The target is Si:dkey-238d18.9, from Percomorphaceae.

Target sequence: PFRFSALTRSCVVIPCSFQYGGEMVLTRGIWSKKSGGVVYHNGQSYVLDHFKGRTRLLGDLHEGNCSLEIDDIKPFDNGPFCFSAEREHEKYRFNNSCVFIIMKSPDKPVMTQVPTEVDAGSTLSVSCSVTHTCPSHPPEFSWSVPNLTSEVTHTLTTRGTWETTSTITFMVAGGDGVKSLTCTAIFWRDKQQASTVTLNVK

Starting nanobody, numbered sequentially along its chain: QVQLVESGGGLVRTGGSLRLSCAASGSTLIFYNVKWYRQAPGLQREWIATIFVMVGTNYASSVEGRFTGSRENEETVYLYLNNLEPEDTAVYYCEVTHLILRESYWGQGTQVTVSS

Here is the predicted structure of the unmutated complex.
Amino acid sequence: PFRFSALTRSCVVIPCSFQYGGEMVLTRGIWSKKSGGVVYHNGQSYVLDHFKGRTRLLGDLHEGNCSLEIDDIKPFDNGPFCFSAEREHEKYRFNNSCVFIIMKSPDKPVMTQVPTEVDAGSTLSVSCSVTHTCPSHPPEFSWSVPNLTSEVTHTLTTRGTWETTSTITFMVAGGDGVKSLTCTAIFWRDKQQASTVTLNVK
Amino acid sequence: QVQLVESGGGLVRTGGSLRLSCAASGSTLIFYNVKWYRQAPGLQREWIATIFVMVGTNYASSVEGRFTGSRENEETVYLYLNNLEPEDTAVYYCEVTHLILRESYWGQGTQVTVSS
């Protein structure tokens, strides 16, 4: 459980949880590079300059959630990153592994296969899916045909990434010949990928 | 859609050991807190362990020192049951809760039977 993919310039979430309360009373949580240097702290003055403003805890430490979001992912954010806590003026390092981040570029969207021929006036549903790493800023979609109804869903994949899917349903307009249907995924911080399928309208 | 499967139960003599597994199909467990529960016939379901993400494991007093939770890979969480007694006979369940999405799922359970 040591490696997480991250889309460059997007964000990534590192999951982390611990027992809070009872005999364990923590005053604050800290994320740092294994080599030294603070990546997350509630006091910004402690945080390395190139991480200031880019890290936040997603959960509440009082609920035992130490999950970290790193935004605007840079090539040097590969880790390893480790969580520690302070208790009664002492740092308390939990006995666990640190994590690495693997930088990736976004893939092109995967579109559902459409019939090679469609009748004008018929209703067609098409889905367009991308994998990403930033659930707080999921991709937005732009379709080459106007529509009034678009459904967007989000699911976690087996590799610890998210899949966001946009589905449109529209009535095929009249007209002869081959038409193109393009789905453009617009990732956090405006990176884009697109895929196209063709329709033969009768 | 996460489907949980517990496995590793069975029949064992007093003093014996078993290893239970909680595995997810369609997802990893790296984003999930994993809790183990058991339910003996005619009794209420009892929490026995929580295996946290990255940091530690907590145990109910009834099993502390005998049971050990472990994350040995990203897909499976284990519960090692040692020095089993007939009172440990129960159906053992795992419940996983996603740290970010807050969604929970239960497995169907695996039977552990400890004979005298």

Every structure and every effect on binding described here is a computed prediction, not a measurement.

Trial 1 makes three swaps in the starting design, our first baseline: F31A in CDR1, V55G in CDR2 and H98D in CDR3. Predicted binding afterwards is sharply reduced. In the baseline, the binder's F31 rests against target residues F4, V13, P15 and G160, its V55 against target F18 and F94, and its H98 against target L156. The variant cannot be placed reliably on the target, so its contacts are unknown. Stripping away nonpolar surface is a plausible cause, but no single swap can be blamed.

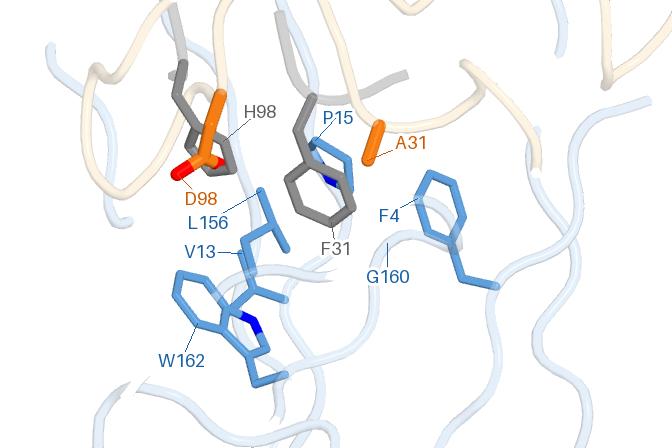
F31A and H98D, with old side chains in gray, new ones in orange, and target F4, V13, P15, L156, G160 and W162 in blue. These views use one predicted model apiece and draw its polar contacts as dashes; the text follows the consensus of the predictions, so the two can differ.

Trial 2 returns to the starting design. Following F31D, N58T in CDR2 and L101Y in CDR3, the target is expected to be bound far worse than by the baseline. The binder's N58 originally hydrogen-bonds to target Q19, while its L101 only grazes target L156 and W162. Again, no dependable binding arrangement emerges. Burying a charged aspartate in the nonpolar site of binder F31 would probably be costly, although the other swaps may contribute.

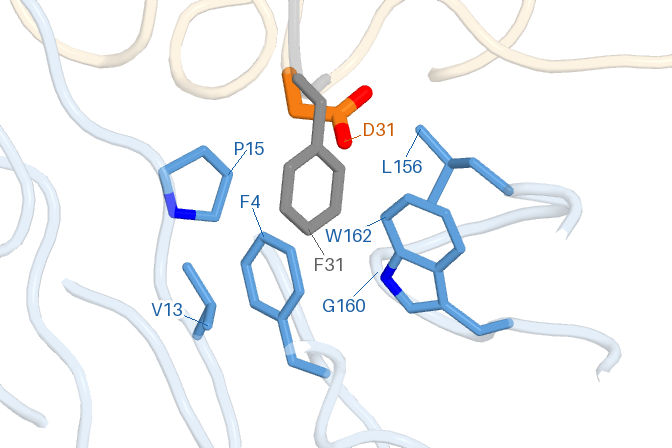
F31D among target F4, V13, P15, L156, G160 and W162.

In trial 3, N33D in the binder's CDR1 leaves predicted binding about as it is. Asparagine and aspartate are nearly the same shape, and each forms a hydrogen bond with target S17. The site appears to accept a negative charge without rewarding it, and the baseline stays.

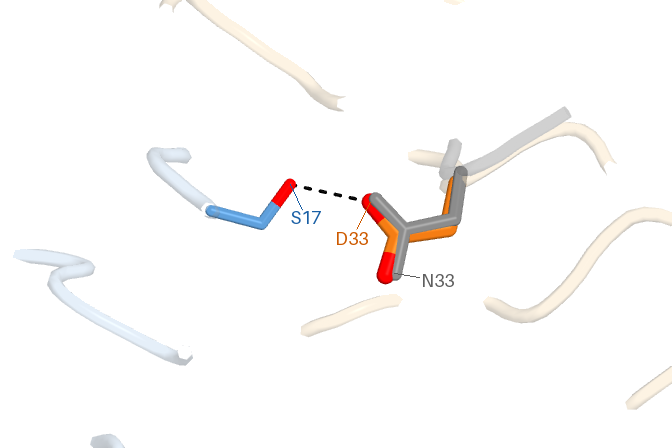
N33D beside target S17.

Trial 4 tries N33Y at the same position, and modelled binding is reduced. The hydrogen bond to target S17 gives way to a glancing contact. That loss need not be the cause, since a bulky, rigid ring may simply be hard to accommodate here. The swap is dropped.

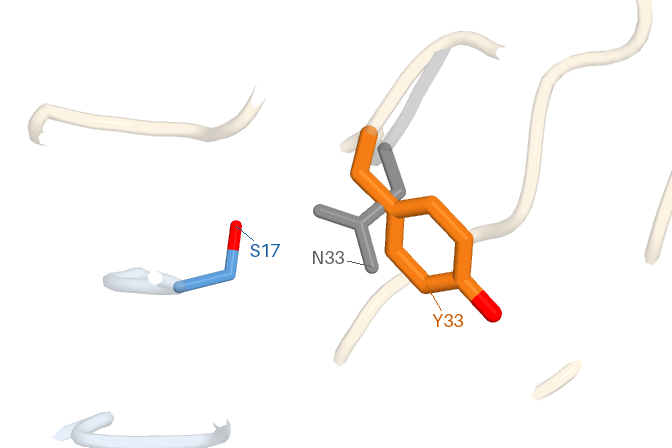
N33Y beside target S17.

Following F52H and N58S in CDR2 and R102N in CDR3, the trial 5 design is predicted to bind worse than the baseline. Beforehand, binder F52 lies along target S17, F18 and Q19, binder N58 bonds to target Q19, and binder R102 forms a salt bridge with target E63. Afterwards the nanobody sits differently. Its H52 and S58 both hydrogen-bond to the backbone of target E63, its H52 also bonds to target N65, and its N102 has no lasting partner. The new hydrogen bonds apparently do not make up for the original arrangement, and none of the swaps is kept.

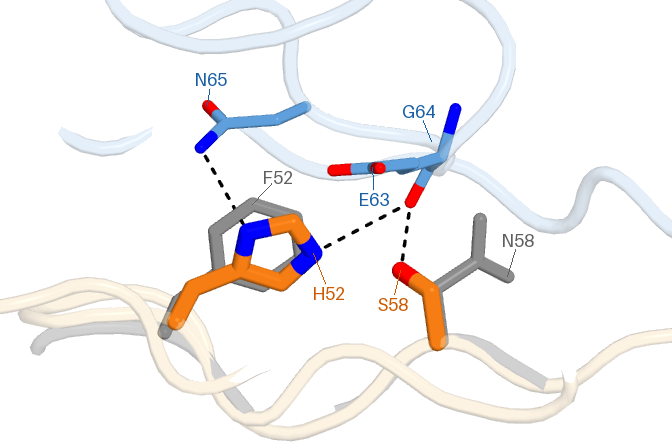
F52H and N58S near target E63, G64 and N65, with the old binder overlaid on the new pose.

In trial 6, F52I alone greatly weakens computed binding. The nanobody again shifts, and its I52 meets target N65 instead of the stretch from S17 to Q19. Isoleucine is hydrophobic but branched, so the result suggests that this stretch favors the broad, flat, nonpolar face of phenylalanine. The baseline keeps F52.

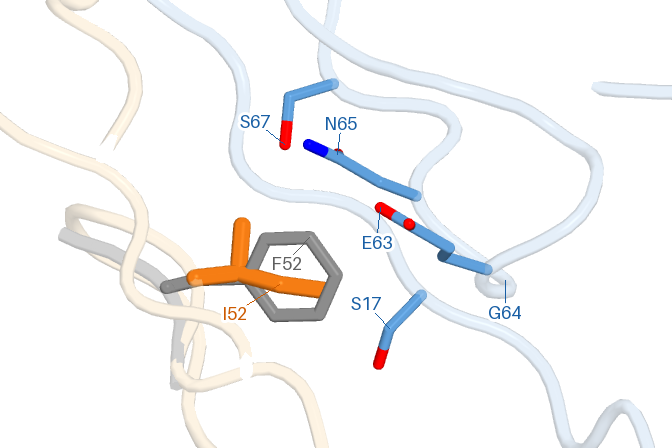
F52I with target S17, E63, G64, N65 and S67, the old binder superimposed on the new pose.

Trial 7 makes the CDR3 swap I100Y, after which predicted binding is much reduced. Both side chains lean on target V13, and binder M54 even picks up a contact with target F2. The contacts therefore do not explain the drop, though tyrosine may be too large or polar for the spot. The swap is discarded.

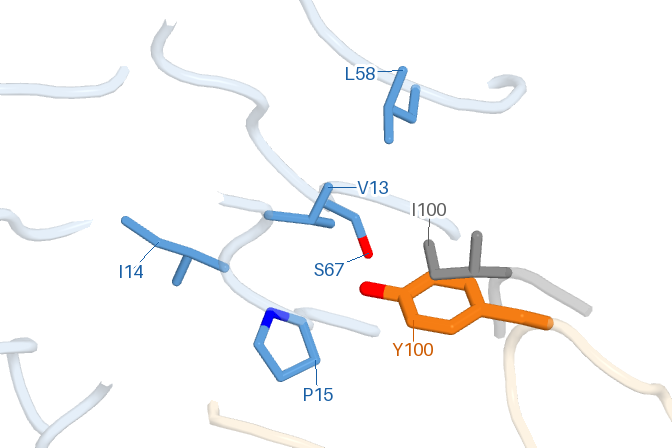
I100Y with target V13, I14, P15, L58 and S67.

Following S27L and Y32F in CDR1, together with N58H, the target is expected to be bound about as well in trial 8 as by the baseline. Binder position 27 stays at the fringe, brushing target T158, while binder F32 settles more closely against target L156. The binder's H58 still touches target Q19 but lacks the hydrogen bond, and its M54 gains target F2. The swaps may each be minor or may cancel out, and the baseline is unchanged.

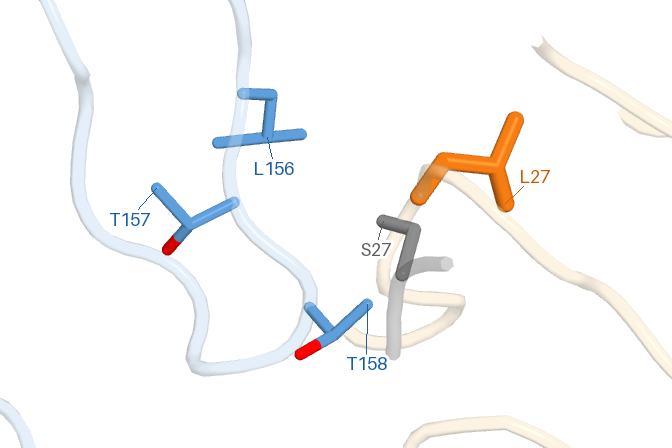
S27L alongside target L156, T157 and T158.

In trial 9, N33E in the binder leaves modelled binding essentially as it is, and is not adopted. The longer glutamate loses the hydrogen bond and only skims target S17. That bond therefore looks dispensable, which makes ring bulk the likelier explanation for the N33Y result.

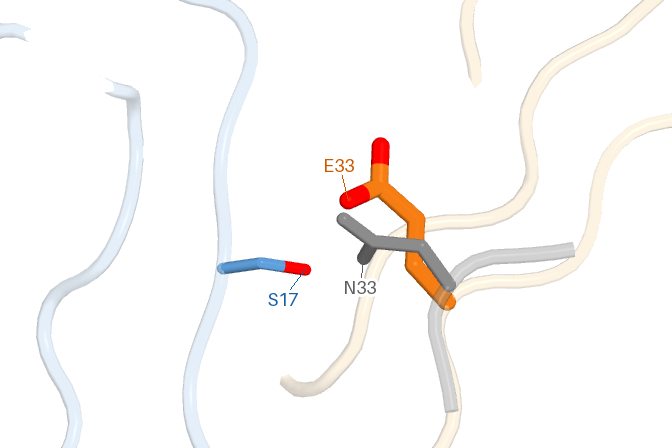
N33E beside target S17.

Trial 10 introduces I30H in CDR1, and predicted binding is reduced. Isoleucine sits against target F4, whereas histidine reaches both F2 and F4. Elsewhere, binder T28 gains a backbone-to-backbone hydrogen bond with target T158, and the backbone of binder L99 loses its bond to target N65. That loss, or a polar ring's poorer match to this greasy patch, may outweigh the gains. The baseline keeps I30.

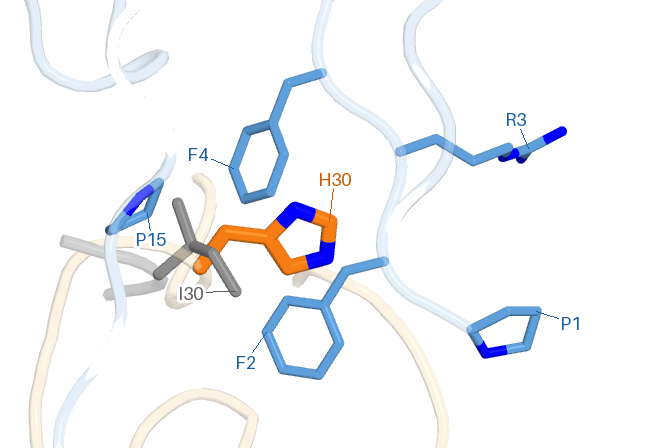
I30H with target P1 through F4 and P15.

Following L99T in CDR3, the trial 11 design is predicted to bind far worse than the baseline. Leucine covers target P15, C16 and S17. The shorter, more polar threonine gives up those contacts and retains only the backbone hydrogen bond to target N65. Binder T28 gains a backbone bond with target T158 and a contact with target R159, but these seem a poor trade for leucine's close fit. Leucine stays.

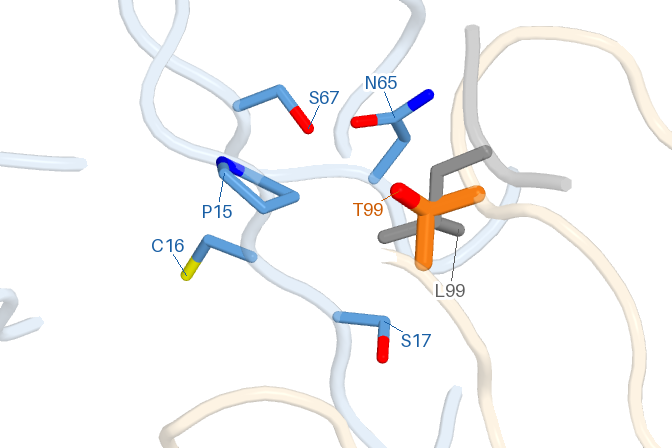
L99T with target P15, C16, S17, N65 and S67.

In trial 12, F31I in the binder severely weakens computed binding and is set aside. Without the ring that lay against target F4, V13, P15 and G160, the nanobody has no trustworthy placement. Unlike trials 1 and 2, this one isolates position 31. Since even a hydrophobic replacement falls short, the ring's size and shape probably matter.

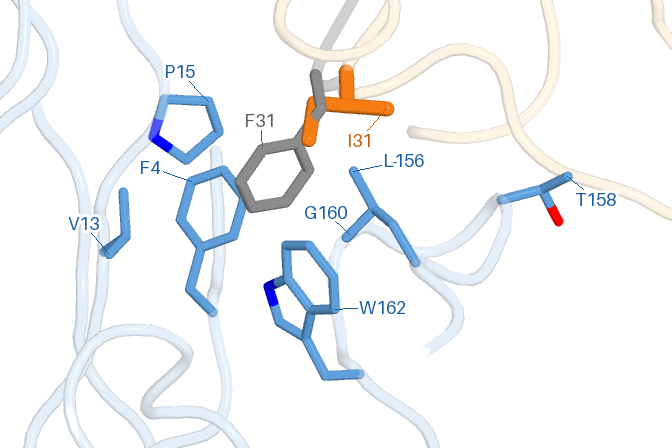
F31I with target residues including F4, V13, P15, G160 and W162.

Trial 13 makes the CDR3 swap H98N, and predicted binding is improved. Histidine presses against target L156, whereas the smaller asparagine hardly reaches it. Instead, binder T28 and Y32 now close in on that leucine. One reading is that a smaller side chain lets CDR1 settle better, so giving up a direct contact can help its neighbors. This design becomes the baseline.

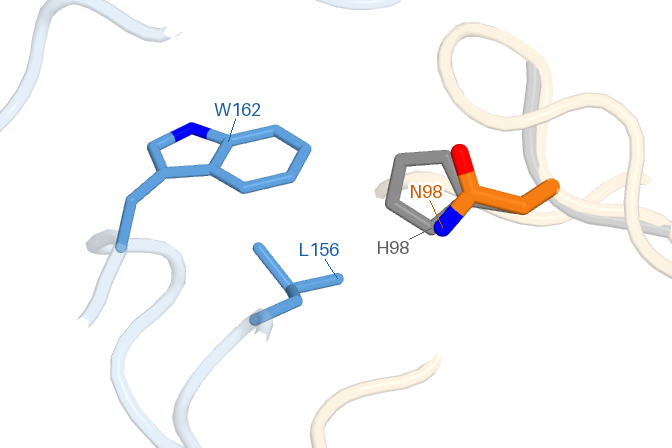
H98N near target L156 and W162.

Trial 14 builds on H98N. Following N33D, M54I in CDR2 and R102K, the target is expected to be bound better than by the baseline. Binder D33 keeps the hydrogen bond to target S17, and binder K102 keeps the salt bridge with target E63. In the baseline, binder M54 touches target C16, W31 and V99; isoleucine gives up W31 and adds target F2 and S97. Binder V55 also gains target S17. A stiffer, branched side chain may suit this largely nonpolar patch, but M54I is not tested alone, so the credit belongs to the set. All three swaps enter the baseline.

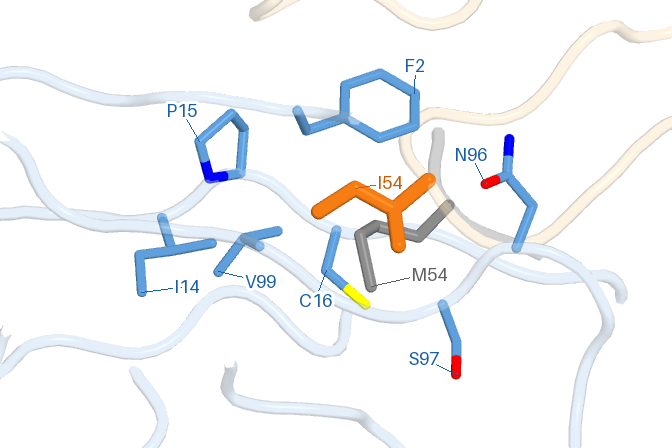
M54I among target residues including F2, C16, S97 and V99.

In trial 15, V53Q in the binder's CDR2 weakens predicted binding. Glutamine preserves valine's contacts with target P15 and C16 and the backbone hydrogen bonds to target S17, and also reaches target F2. No lost contact explains the result, though partly burying a polar amide may carry a cost. The swap is not kept.

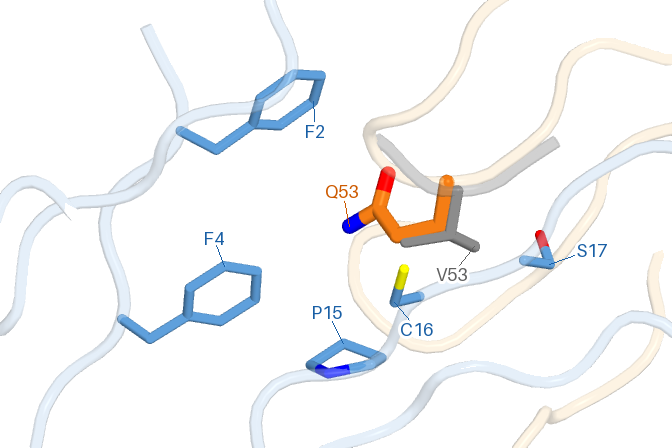
V53Q with target F2, F4, P15, C16 and S17.

The best design overall carries N33D, M54I, H98N and R102K. It is predicted to bind far better than the starting nanobody, and its interface is modelled with confidence.

Final sequence: QVQLVESGGGLVRTGGSLRLSCAASGSTLIFYDVKWYRQAPGLQREWIATIFVIVGTNYASSVEGRFTGSRENEETVYLYLNNLEPEDTAVYYCEVTNLILKESYWGQGTQVTVSS

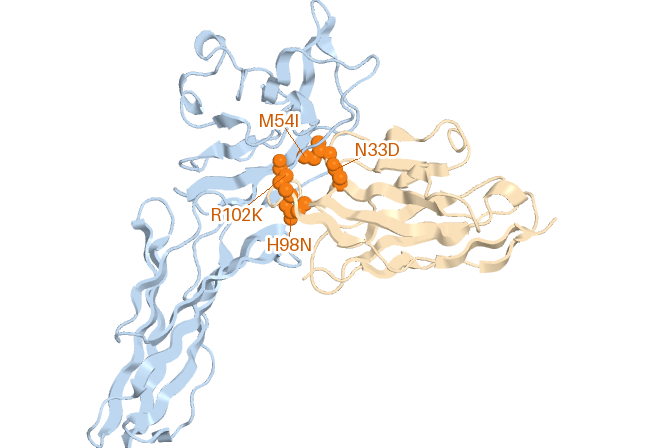
The whole final complex, with the target in pale blue, the binder in pale orange and the side chains changed from the start as orange spheres.

The predictions favor a binder that fits nonpolar side chains closely around the target's P15 to Q19 stretch and the neighboring F2, F4 and V13. On the binder, that means phenylalanine at 31 and 52, leucine at 99 and isoleucine at 100, the positions where single swaps cost most. They also favor isoleucine at 30 and valine at 53, whose backbone pairs with that of target S17.

Around this core, asparagine is preferred to histidine at binder position 98, with CDR1 covering target L156. Isoleucine at 54 is favored as part of a set with aspartate at 33 and lysine at 102, which keeps a positive charge opposite target E63. Binder position 33 accepts asparagine, aspartate or glutamate. Binder V55 and N58 maintain contacts around target F18 and Q19, though neither is tested alone.

The changes to avoid in the binder, by these predictions, are removing the rings at 31 or 52, putting tyrosine at 33 or 100, and placing polar side chains at 30, 53 or 99, even when new contacts appear in return.